# Shaping a nanobody against a ribonuclease H-like protein

The target is a ribonuclease H-like protein from an amniote, possibly a single domain of it. The site lies mostly on beta strands, where aromatic and aliphatic side chains sit among charged ones.

Target sequence: MYCSDAPKETLVTPPEKSPIQEGKYPIPEDAWYTDGSSKGNPSKWRAIAYHPSTETIWFDERDGQSSQWAELRAVWMVITKEPGDGILNICTDSWAMYQGLTLWIAQWATQEWTIHARPIWGKDMWLDIWNTVKHRTVCLYHVSGHQPLQSPGNDEADTLA

Starting nanobody: QVQLQESGGGLVQAGGSLRLSCTASGRTDSIFAMGWFRQAPGKDREFVAAINLVFGFTDNAGSVKGRFTISRDNAKNTVYLQMNSLKPEDTAVYYCAAIVLKEEIILKGYDYWGQGTQVTVSS

Predicted complex (target, then binder):
């Protein structure tokens, strides 16, 4: 299912599949880009969310976390901090986050956020995301990583923003 | 605090090529983007190219599209400006600049600047 122009209505029961939609290319200019990365001194993980068209950056960093935390935290910041009620377009370079958001989140909701009676990793953030996306249309894009020329179709002089 | 050091400038004949380098030191883990600006004598400083070090976006001024390429190699603290098909109009002092992550919002402008490196293109 591809992202539609219509805002998503409130969901009554957990759907069989995720309410987060796969984005349709080209990526809109009003999309958020998310990154989770380690910073070396001390070993810190940073979550970064960047909206090029408004030049807005949010970031969070913590000691003793993981790349998985940083990637999830970056998406969580967009979904929970973006104040509008329109379509929210989000790009991630993580297949794990893409699959978690577009596939697994719905199944976790039906299992009350547990696997074998233990909470899933990152439950509080996944729950916040779920409660938001029940009421808001989110379109998710999987994008290539940090190097624009690693697999160069045409290298454009402009940024993707 | 971030320090930026340019290198690679010099004299070149029209049609030739140069590669500028900019190496960052200090609190480089805070750098979000790096770019190149240039200033010819008696002219205002103008944007040339920029690269976002987090997301990989690049941007080039129209006057250099197709001729100049900004990149980074395996060292995260260094960016390059490959300048091909150089013209006398490209003669200028080239400055490296950096935007760093700050509390909340990038408003505008570059936070740190290098000393500049001279590029002279002879006819």
């Amino acid at each position: 299912m591809y992202c539609s122009d219509a805002p998503k209505e409130t969901l009554v029961t957990p759907p069989e599949k995720s309410p987060i939609q796969e984005g349709k290319y080209p990526i809109p200019e009003d999309a958020w880009y998310t990154d989770g990365s380690s910073k070396g001194n001390p070993s810190k993980w940073r979550a970064i969310a960047y909206h090029p068209s408004t030049e807005t950056i949010w970031f969070d960093e913590r000691d003793g976390q993981s790349s998985q935390w940083a990637e999830l935290r970056a998406v969580w910041m967009v979904i929970t901090k973006e104040p509008g009620d329109g379509i929210l377009n989000i790009c991630t370079d993580s297949w794990a986050m893409y699959q978690g958001l577009t596939l697994w989140i719905a199944q976790w909701a039906t299992q009350e956020w547990t696997i074998h009676a233990r909470p899933i990793w990152g439950k509080d953030m996944w729950l916040d995301i779920w409660n938001t996306v029940k009421h808001r249309t989110v379109c998710l894009y999987h994008v290539s990583g940090h190097q624009p020329l690693q697999s160069p179709g045409n290298d454009e002089a402009d940024t993707l923003a | 605090q971030v320090q930026l050091q340019e290198s690679g400038g010099g004299l070149v004949q029209a049609g030739g090529s140069l590669r500028l380098s900019c190496t960052a030191s200090g609190r480089t883990d805070s750098i979000f983007a790096m770019g190149w600006f240039r200033q010819a004598p008696g002219k205002d400083r103008e944007f040339v190219a920029a690269i976002n070090l987090v997301f990989g976006f690049t941007d080039n001024a129209g006057s250099v599209k197709g001729r100049f390429t900004i990149s980074r190699d395996n060292a995260k603290n260094t960016v390059y400006l490959q300048m091909n098909s150089l013209k006398p109009e490209d003669t200028a002092v080239y400055y490296c600049a950096a935007i760093v992550l700050k509390e909340e919002i990038i408003l505008k402008g570059y936070d740190y600047w290098g000393q500049g490196t001279q590029v002279t293109v002879s006819s």

Numbering runs sequentially along each chain and follows no antibody scheme. All three binding loops, CDR1 to CDR3, meet the target at the outset. In CDR1, Asp29 forms a salt bridge with target Arg46, and Phe32 rests on target Tyr50 and Ile57. In CDR2, Val54, Phe55 and Phe57 cover a patch around target Tyr33, Ile48 and Tyr50. In CDR3, Leu101 lies against target Arg46 and Ile57.

Every structure here is predicted, and every binding outcome is computed from those structures, not measured. Each candidate is made from, and compared with, the best design so far, called the incumbent.

## 1. Phe32Trp, Phe55Ser and Asp59Lys

In the presence of these changes, predicted binding appears greatly diminished. The candidate has no reliable placement on the target. Binder Phe55 normally covers target Tyr33, Thr34, Asp35, Ile48 and Tyr50, a surface that small, polar serine probably cannot fill, although the other changes may contribute.

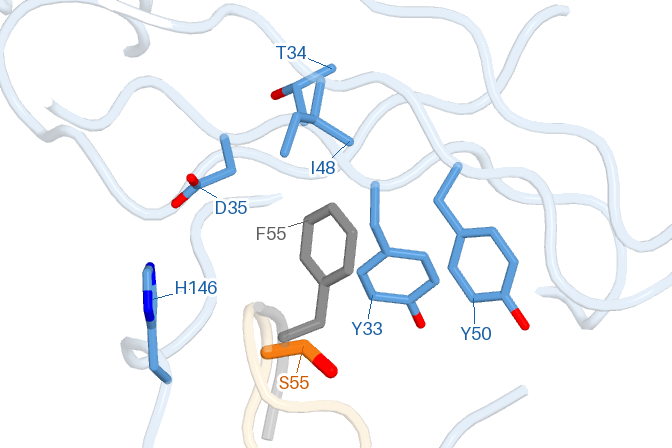
Phe55Ser laid onto the earlier pose, with the old side chain gray, the new one orange and target residues, including Tyr33, Ile48 and Tyr50, blue. Throughout, dashed lines are the polar contacts of just the one model drawn; a bond that most other predictions lack is treated as absent in the text.

## 2. Phe57His

With Phe57His, the binder is predicted to bind less avidly. The phenylalanine lies against target Tyr33, Tyr50 and Pro52, whereas the histidine candidate finds no dependable pose. The more polar ring may suit that patch less well in this design.

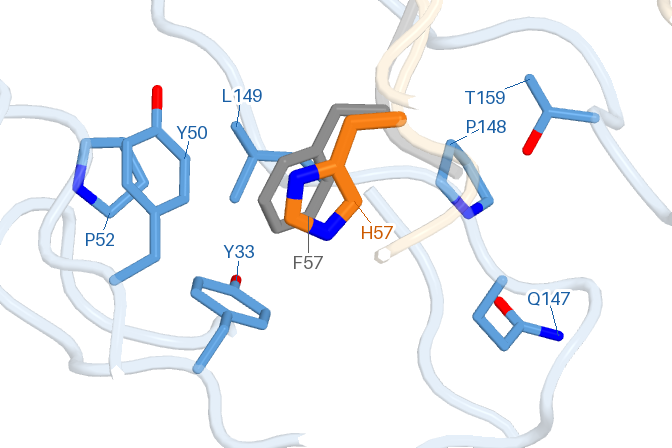
Phe57His near target Tyr33, Tyr50 and Pro52.

## 3. Glu103Arg and Glu104Tyr

Predicted affinity with this pair: an improvement over the incumbent. Binder Glu103 has no steady contact and Glu104 grazes target Ile57, while both replacements graze target Phe59. The pose shifts, and binder Val54 loses its backbone hydrogen bond to target His146. Such light contacts explain little, though removing negative charge near an acidic stretch of target may help. Both changes are carried forward.

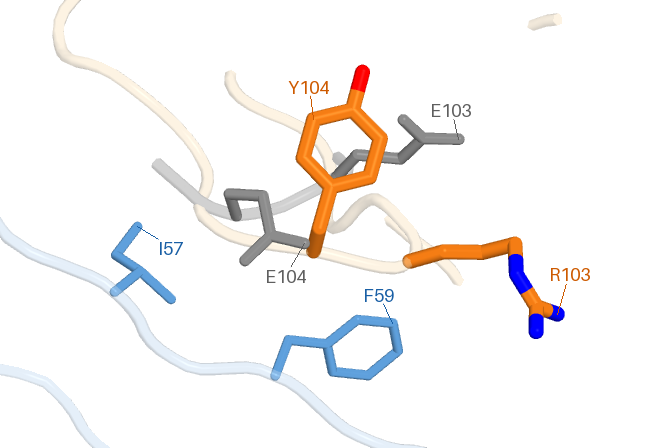
Glu103Arg and Glu104Tyr with target Ile57 and Phe59.

## 4. Ala33Gly, Phe57His and Arg103Glu

It would seem that these changes leave predicted affinity far lower. No trustworthy pose emerges. Binder Ala33 has no steady contact to lose, but the other changes alter a packed ring and restore a negative charge near target Phe59. Their effects cannot be separated.

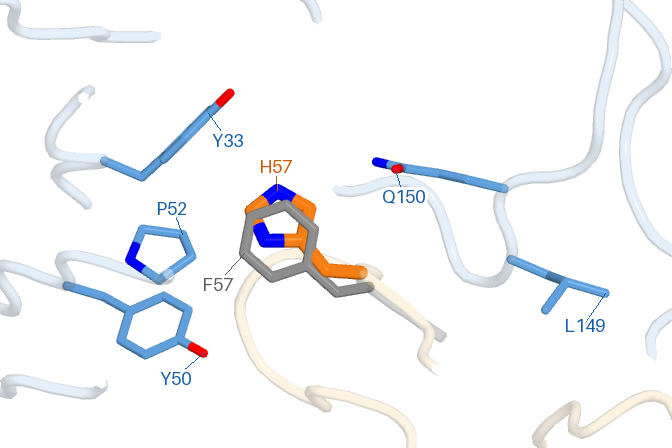
Phe57His beside target Tyr33, Tyr50 and Pro52.

## 5. Thr58Tyr

In the presence of Thr58Tyr, modelled binding appears essentially unaffected. This CDR2 threonine has no stable partner, and tyrosine only brushes target Gln150 and Ser151 in a shifted pose, probably burying too little surface to matter. The incumbent stays.

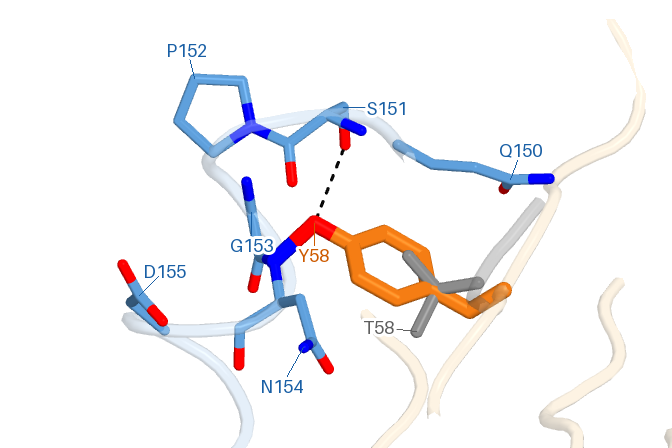
Thr58Tyr with target Gln150, Ser151 and Pro152.

## 6. Ser30Trp, Tyr104Val and Ile105Trp

With these changes, the binder is expected to bind much as before. Both tryptophans replace glancing contacts with packing, Trp30 against target Phe59 and Glu61, and Trp105 against target Thr56 and Trp58. The pose moves, and binder position 104 skims target Ile57 instead of Phe59. The added packing brings no evident net benefit, and nothing is kept.

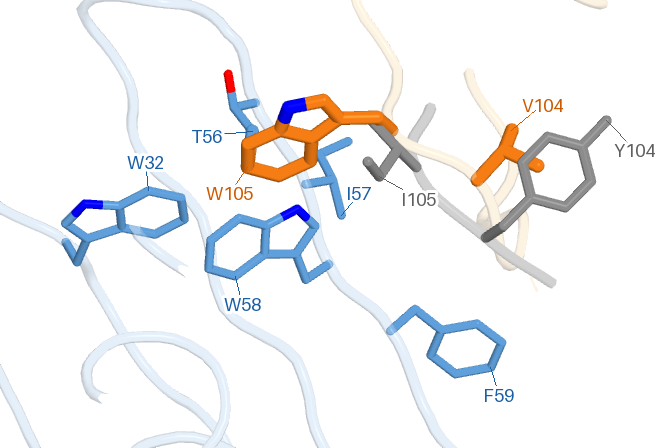
Ile105Trp and Tyr104Val with target Thr56, Ile57, Trp58 and Phe59.

## 7. Phe57Gly

Predicted affinity with Phe57Gly: no real departure from the incumbent, which stays. The ring's packing disappears, but the binder repositions and the Gly57 backbone hydrogen-bonds to target Ser151. Binder Phe32 and Ala33 now meet target Pro152, and binder Phe47 meets target Asn154. These contacts may compensate for the missing ring.

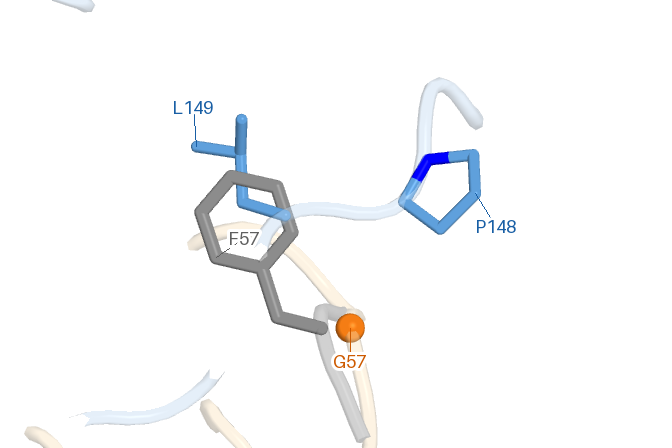
Phe57Gly, with the old binder laid onto the new pose, near target Pro148 and Leu149.

## 8. Phe57His and Ile105Thr

It would seem that this pair leaves computed affinity about where it was. In a shifted pose, binder His57 retains packing only with target Tyr33. Binder position 105 trades light contact with target Ile57 and Trp58 for a backbone-to-backbone hydrogen bond with that isoleucine. A gain may offset a loss here, and neither change is kept.

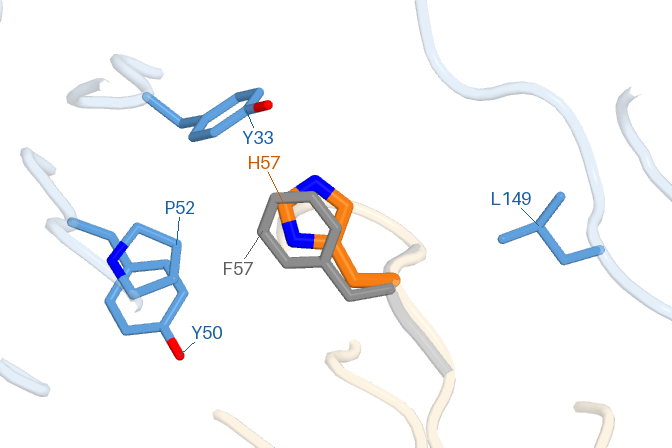
Phe57His with target Tyr33, Tyr50, Pro52 and Leu149.

## 9. Phe57Tyr, Arg103Pro and Ile106Phe

In the presence of these changes, predicted binding appears sharply diminished. The binder cannot be placed with confidence. Proline could distort CDR3 near target Phe59, but the added hydroxyl at binder position 57 or the larger side chain at 106 could also be responsible.

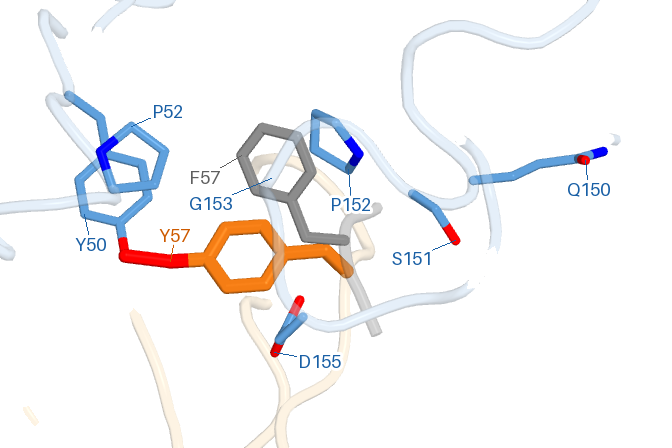
Phe57Tyr near target Tyr50, Pro52 and Gln150.

## 10. Lys102Phe

With Lys102Phe, the modelled binder may well bind less avidly. Both side chains make only marginal contact with target Phe59, and the pose shifts. The contacts do not explain the decline.

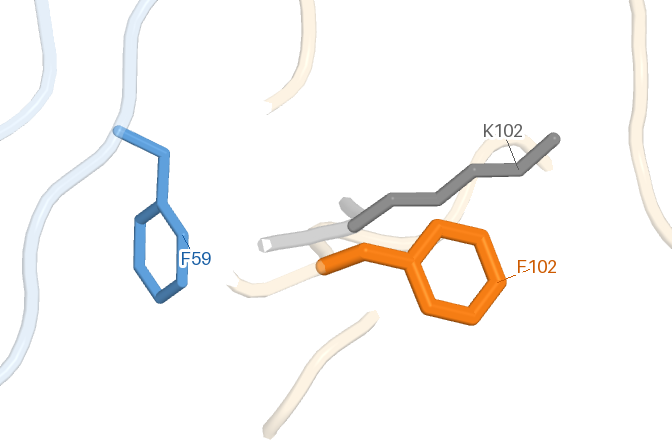
Lys102Phe beside target Phe59.

## 11. Lys102Leu and Ile106Met

Predicted affinity with this pair: a decline from the incumbent. The pose shifts, with binder position 102 still brushing target Phe59, while 106 keeps a faint contact with target Ile57 and loses one with Glu55. Both hydrophobic replacements of binder Lys102 accompany declines, suggesting that a polar residue suits this position, though methionine may contribute here.

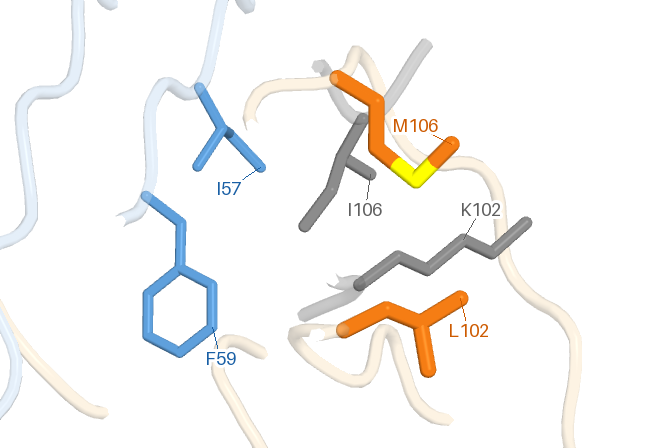
Ile106Met and Lys102Leu with target Ile57 and Phe59.

## 12. Leu101Val

It would seem that Leu101Val leaves predicted affinity lower. In the incumbent, leucine spans target Ile48 and Phe59, whereas the shorter valine reaches only Phe59. Binder Arg27 also approaches the like charge of target Arg46. Lost reach and repulsion plausibly outweigh a new backbone hydrogen bond between binder Thr58 and target Leu149.

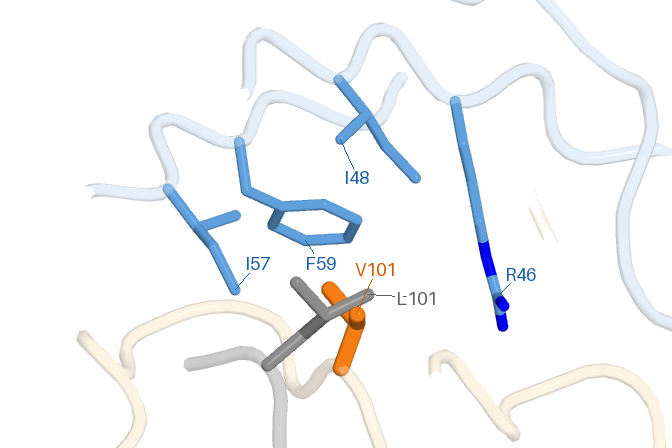
Leu101Val among target Arg46, Ile48, Ile57 and Phe59.

## 13. Arg103Phe and Ile105Phe

In the presence of these changes, computed binding appears much diminished. The original residues lightly touch the target strand from Ile57 to Phe59, and the candidate yields no credible pose. Lost charge or added bulk could matter, but the contacts cannot distinguish them.

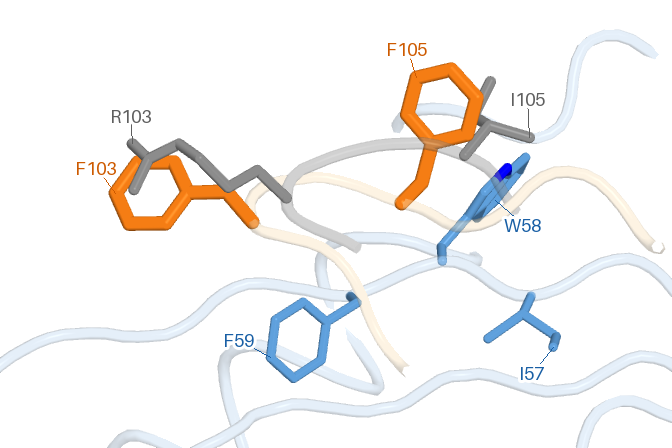
Ile105Phe and Arg103Phe with target Ile57, Trp58 and Phe59.

## 14. Leu101Lys and Ile106Trp

With this pair, the binder is predicted to bind far less avidly. Its placement becomes uncertain. Lysine would put a charge where leucine meets nonpolar target Ile48 and Phe59, which is probably costly, and tryptophan may also crowd target Ile57.

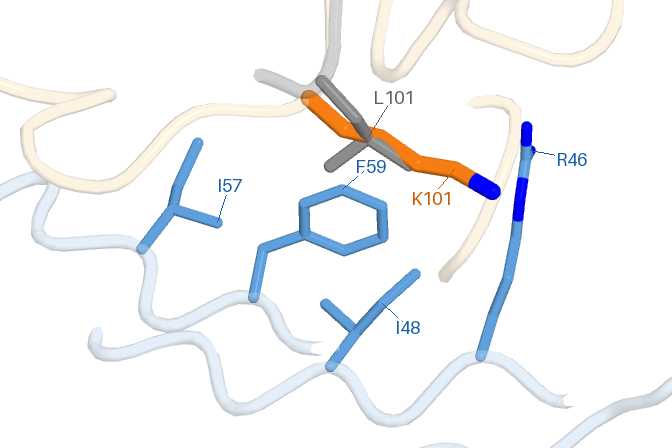
Leu101Lys laid onto the earlier pose, near target Arg46, Ile48, Ile57 and Phe59.

## 15. Phe55Leu

Predicted affinity with Phe55Leu: a steep decline from the incumbent. The broad contact with target Tyr33, Thr34, Asp35, Ile48 and Tyr50 gives way to an unsettled pose. Because this change stands alone and leucine is also hydrophobic, the patch seems to need the size and flat shape of the ring. The earlier serine candidate fits that reading.

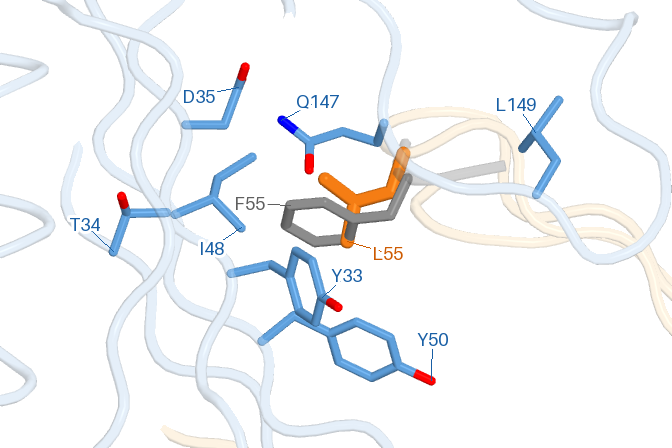
Phe55Leu among target Tyr33, Thr34, Asp35, Ile48 and Tyr50.

## 16. Asn52Asp, Ile105Leu and Leu107Val

It would seem that these changes leave predicted affinity higher. As the pose shifts, binder position 105 goes from light contact to packing and backbone pairing with target Ile57. Binder position 107, previously unengaged, pairs with the backbone of target Glu55 and lies against both Glu55 and Ile57. Binder position 52 still grazes target Tyr50.

Strand-like pairing plausibly explains the gain, despite binder Asp59 nearing the like charge of target Glu55. No single change can be credited, and all three are carried forward.

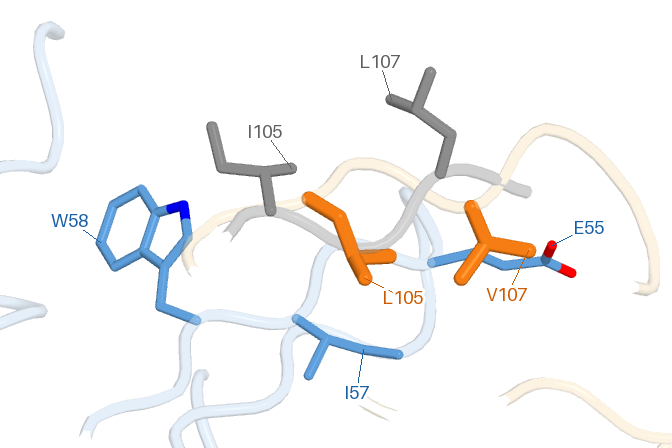
Leu107Val and Ile105Leu with target Glu55, Ile57 and Trp58.

## 17. Tyr104Gly

In the presence of Tyr104Gly, predicted binding appears greatly enhanced. Tyrosine leans on target Trp58, whereas glycine forms a backbone-to-backbone hydrogen bond with target Phe59. The loop resettles, with binder Leu105 moving onto target Trp58 and binder Ile106 taking over the packing and backbone bond at target Ile57. Binder Leu101 loses contact with target Ile48.

Glycine's small size and conformational freedom probably let CDR3 align more closely with the target strand. The change is kept.

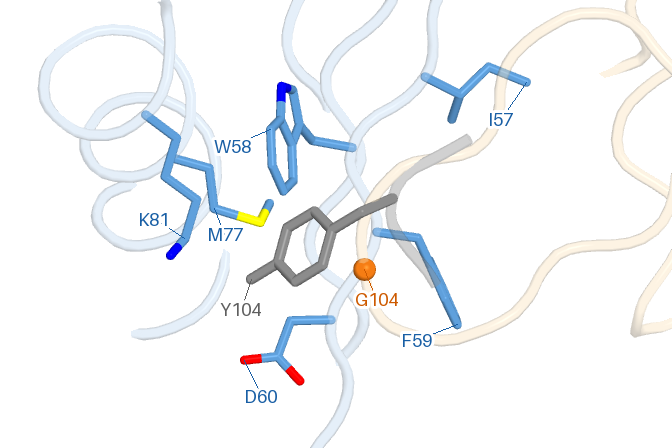
Tyr104Gly with target Ile57, Trp58, Phe59 and Asp60.

## 18. Gly56Ser

With Gly56Ser, the modelled binder may well bind just as before. This CDR2 glycine has no steady partner, and serine merely skims target Pro148 and Leu149, apparently adding little. The incumbent stays.

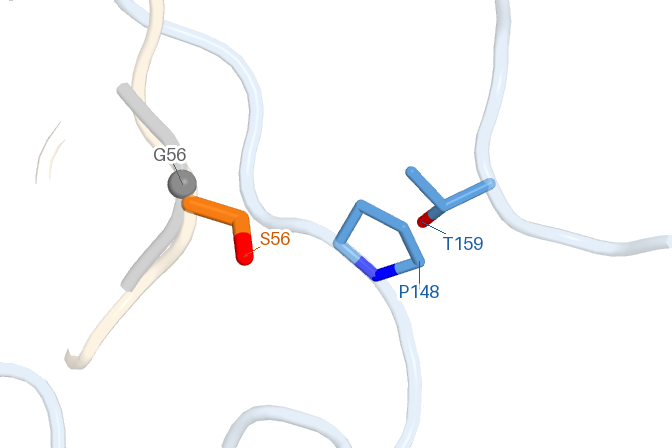
Gly56Ser near target Pro148 and Thr159.

## What this target wants from a binder

The best design is candidate 17, predicted to bind far better than the start, with a confidently modelled interface. Relative to the start, it carries Asn52Asp, Glu103Arg, Glu104Gly, Ile105Leu and Leu107Val.

Final nanobody: QVQLQESGGGLVQAGGSLRLSCTASGRTDSIFAMGWFRQAPGKDREFVAAIDLVFGFTDNAGSVKGRFTISRDNAKNTVYLQMNSLKPEDTAVYYCAAIVLKRGLIVKGYDYWGQGTQVTVSS

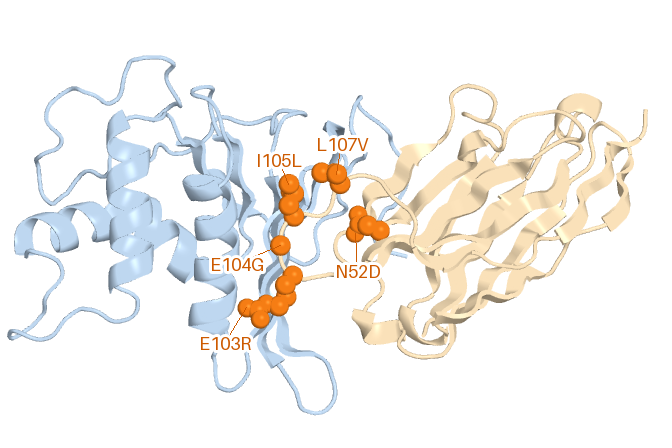
The final complex, with the target pale blue, the binder pale orange and side chains that differ from the start as orange spheres.

The predictions favor hydrophobic cover over target Tyr33, Ile48 and Tyr50, supplied by binder Phe32, Val54, Phe55 and Phe57. The case for an aromatic ring is strongest at position 55. Position 57 depends more on context, since histidine alone lowers predicted binding while glycine is tolerated in another pose. In CDR1, Asp29 adds a backbone hydrogen bond to target Arg46.

They also favor a CDR3 that pairs with the target's backbone, through binder Gly104 with target Phe59 and binder Ile106 with target Ile57. Around these bonds, aliphatic Leu101 and Leu105 meet target Phe59 and Trp58, respectively, and positively charged Arg103 forms a salt bridge with target Asp60.

The predictions argue against shrinking binder Phe55, shortening Leu101 or making Lys102 hydrophobic. Less certainly, because the changes come in groups, they disfavor a charge at binder position 101, replacing Arg103 and adding large rings at 106. Along this target strand, they favor backbone fit over side-chain bulk.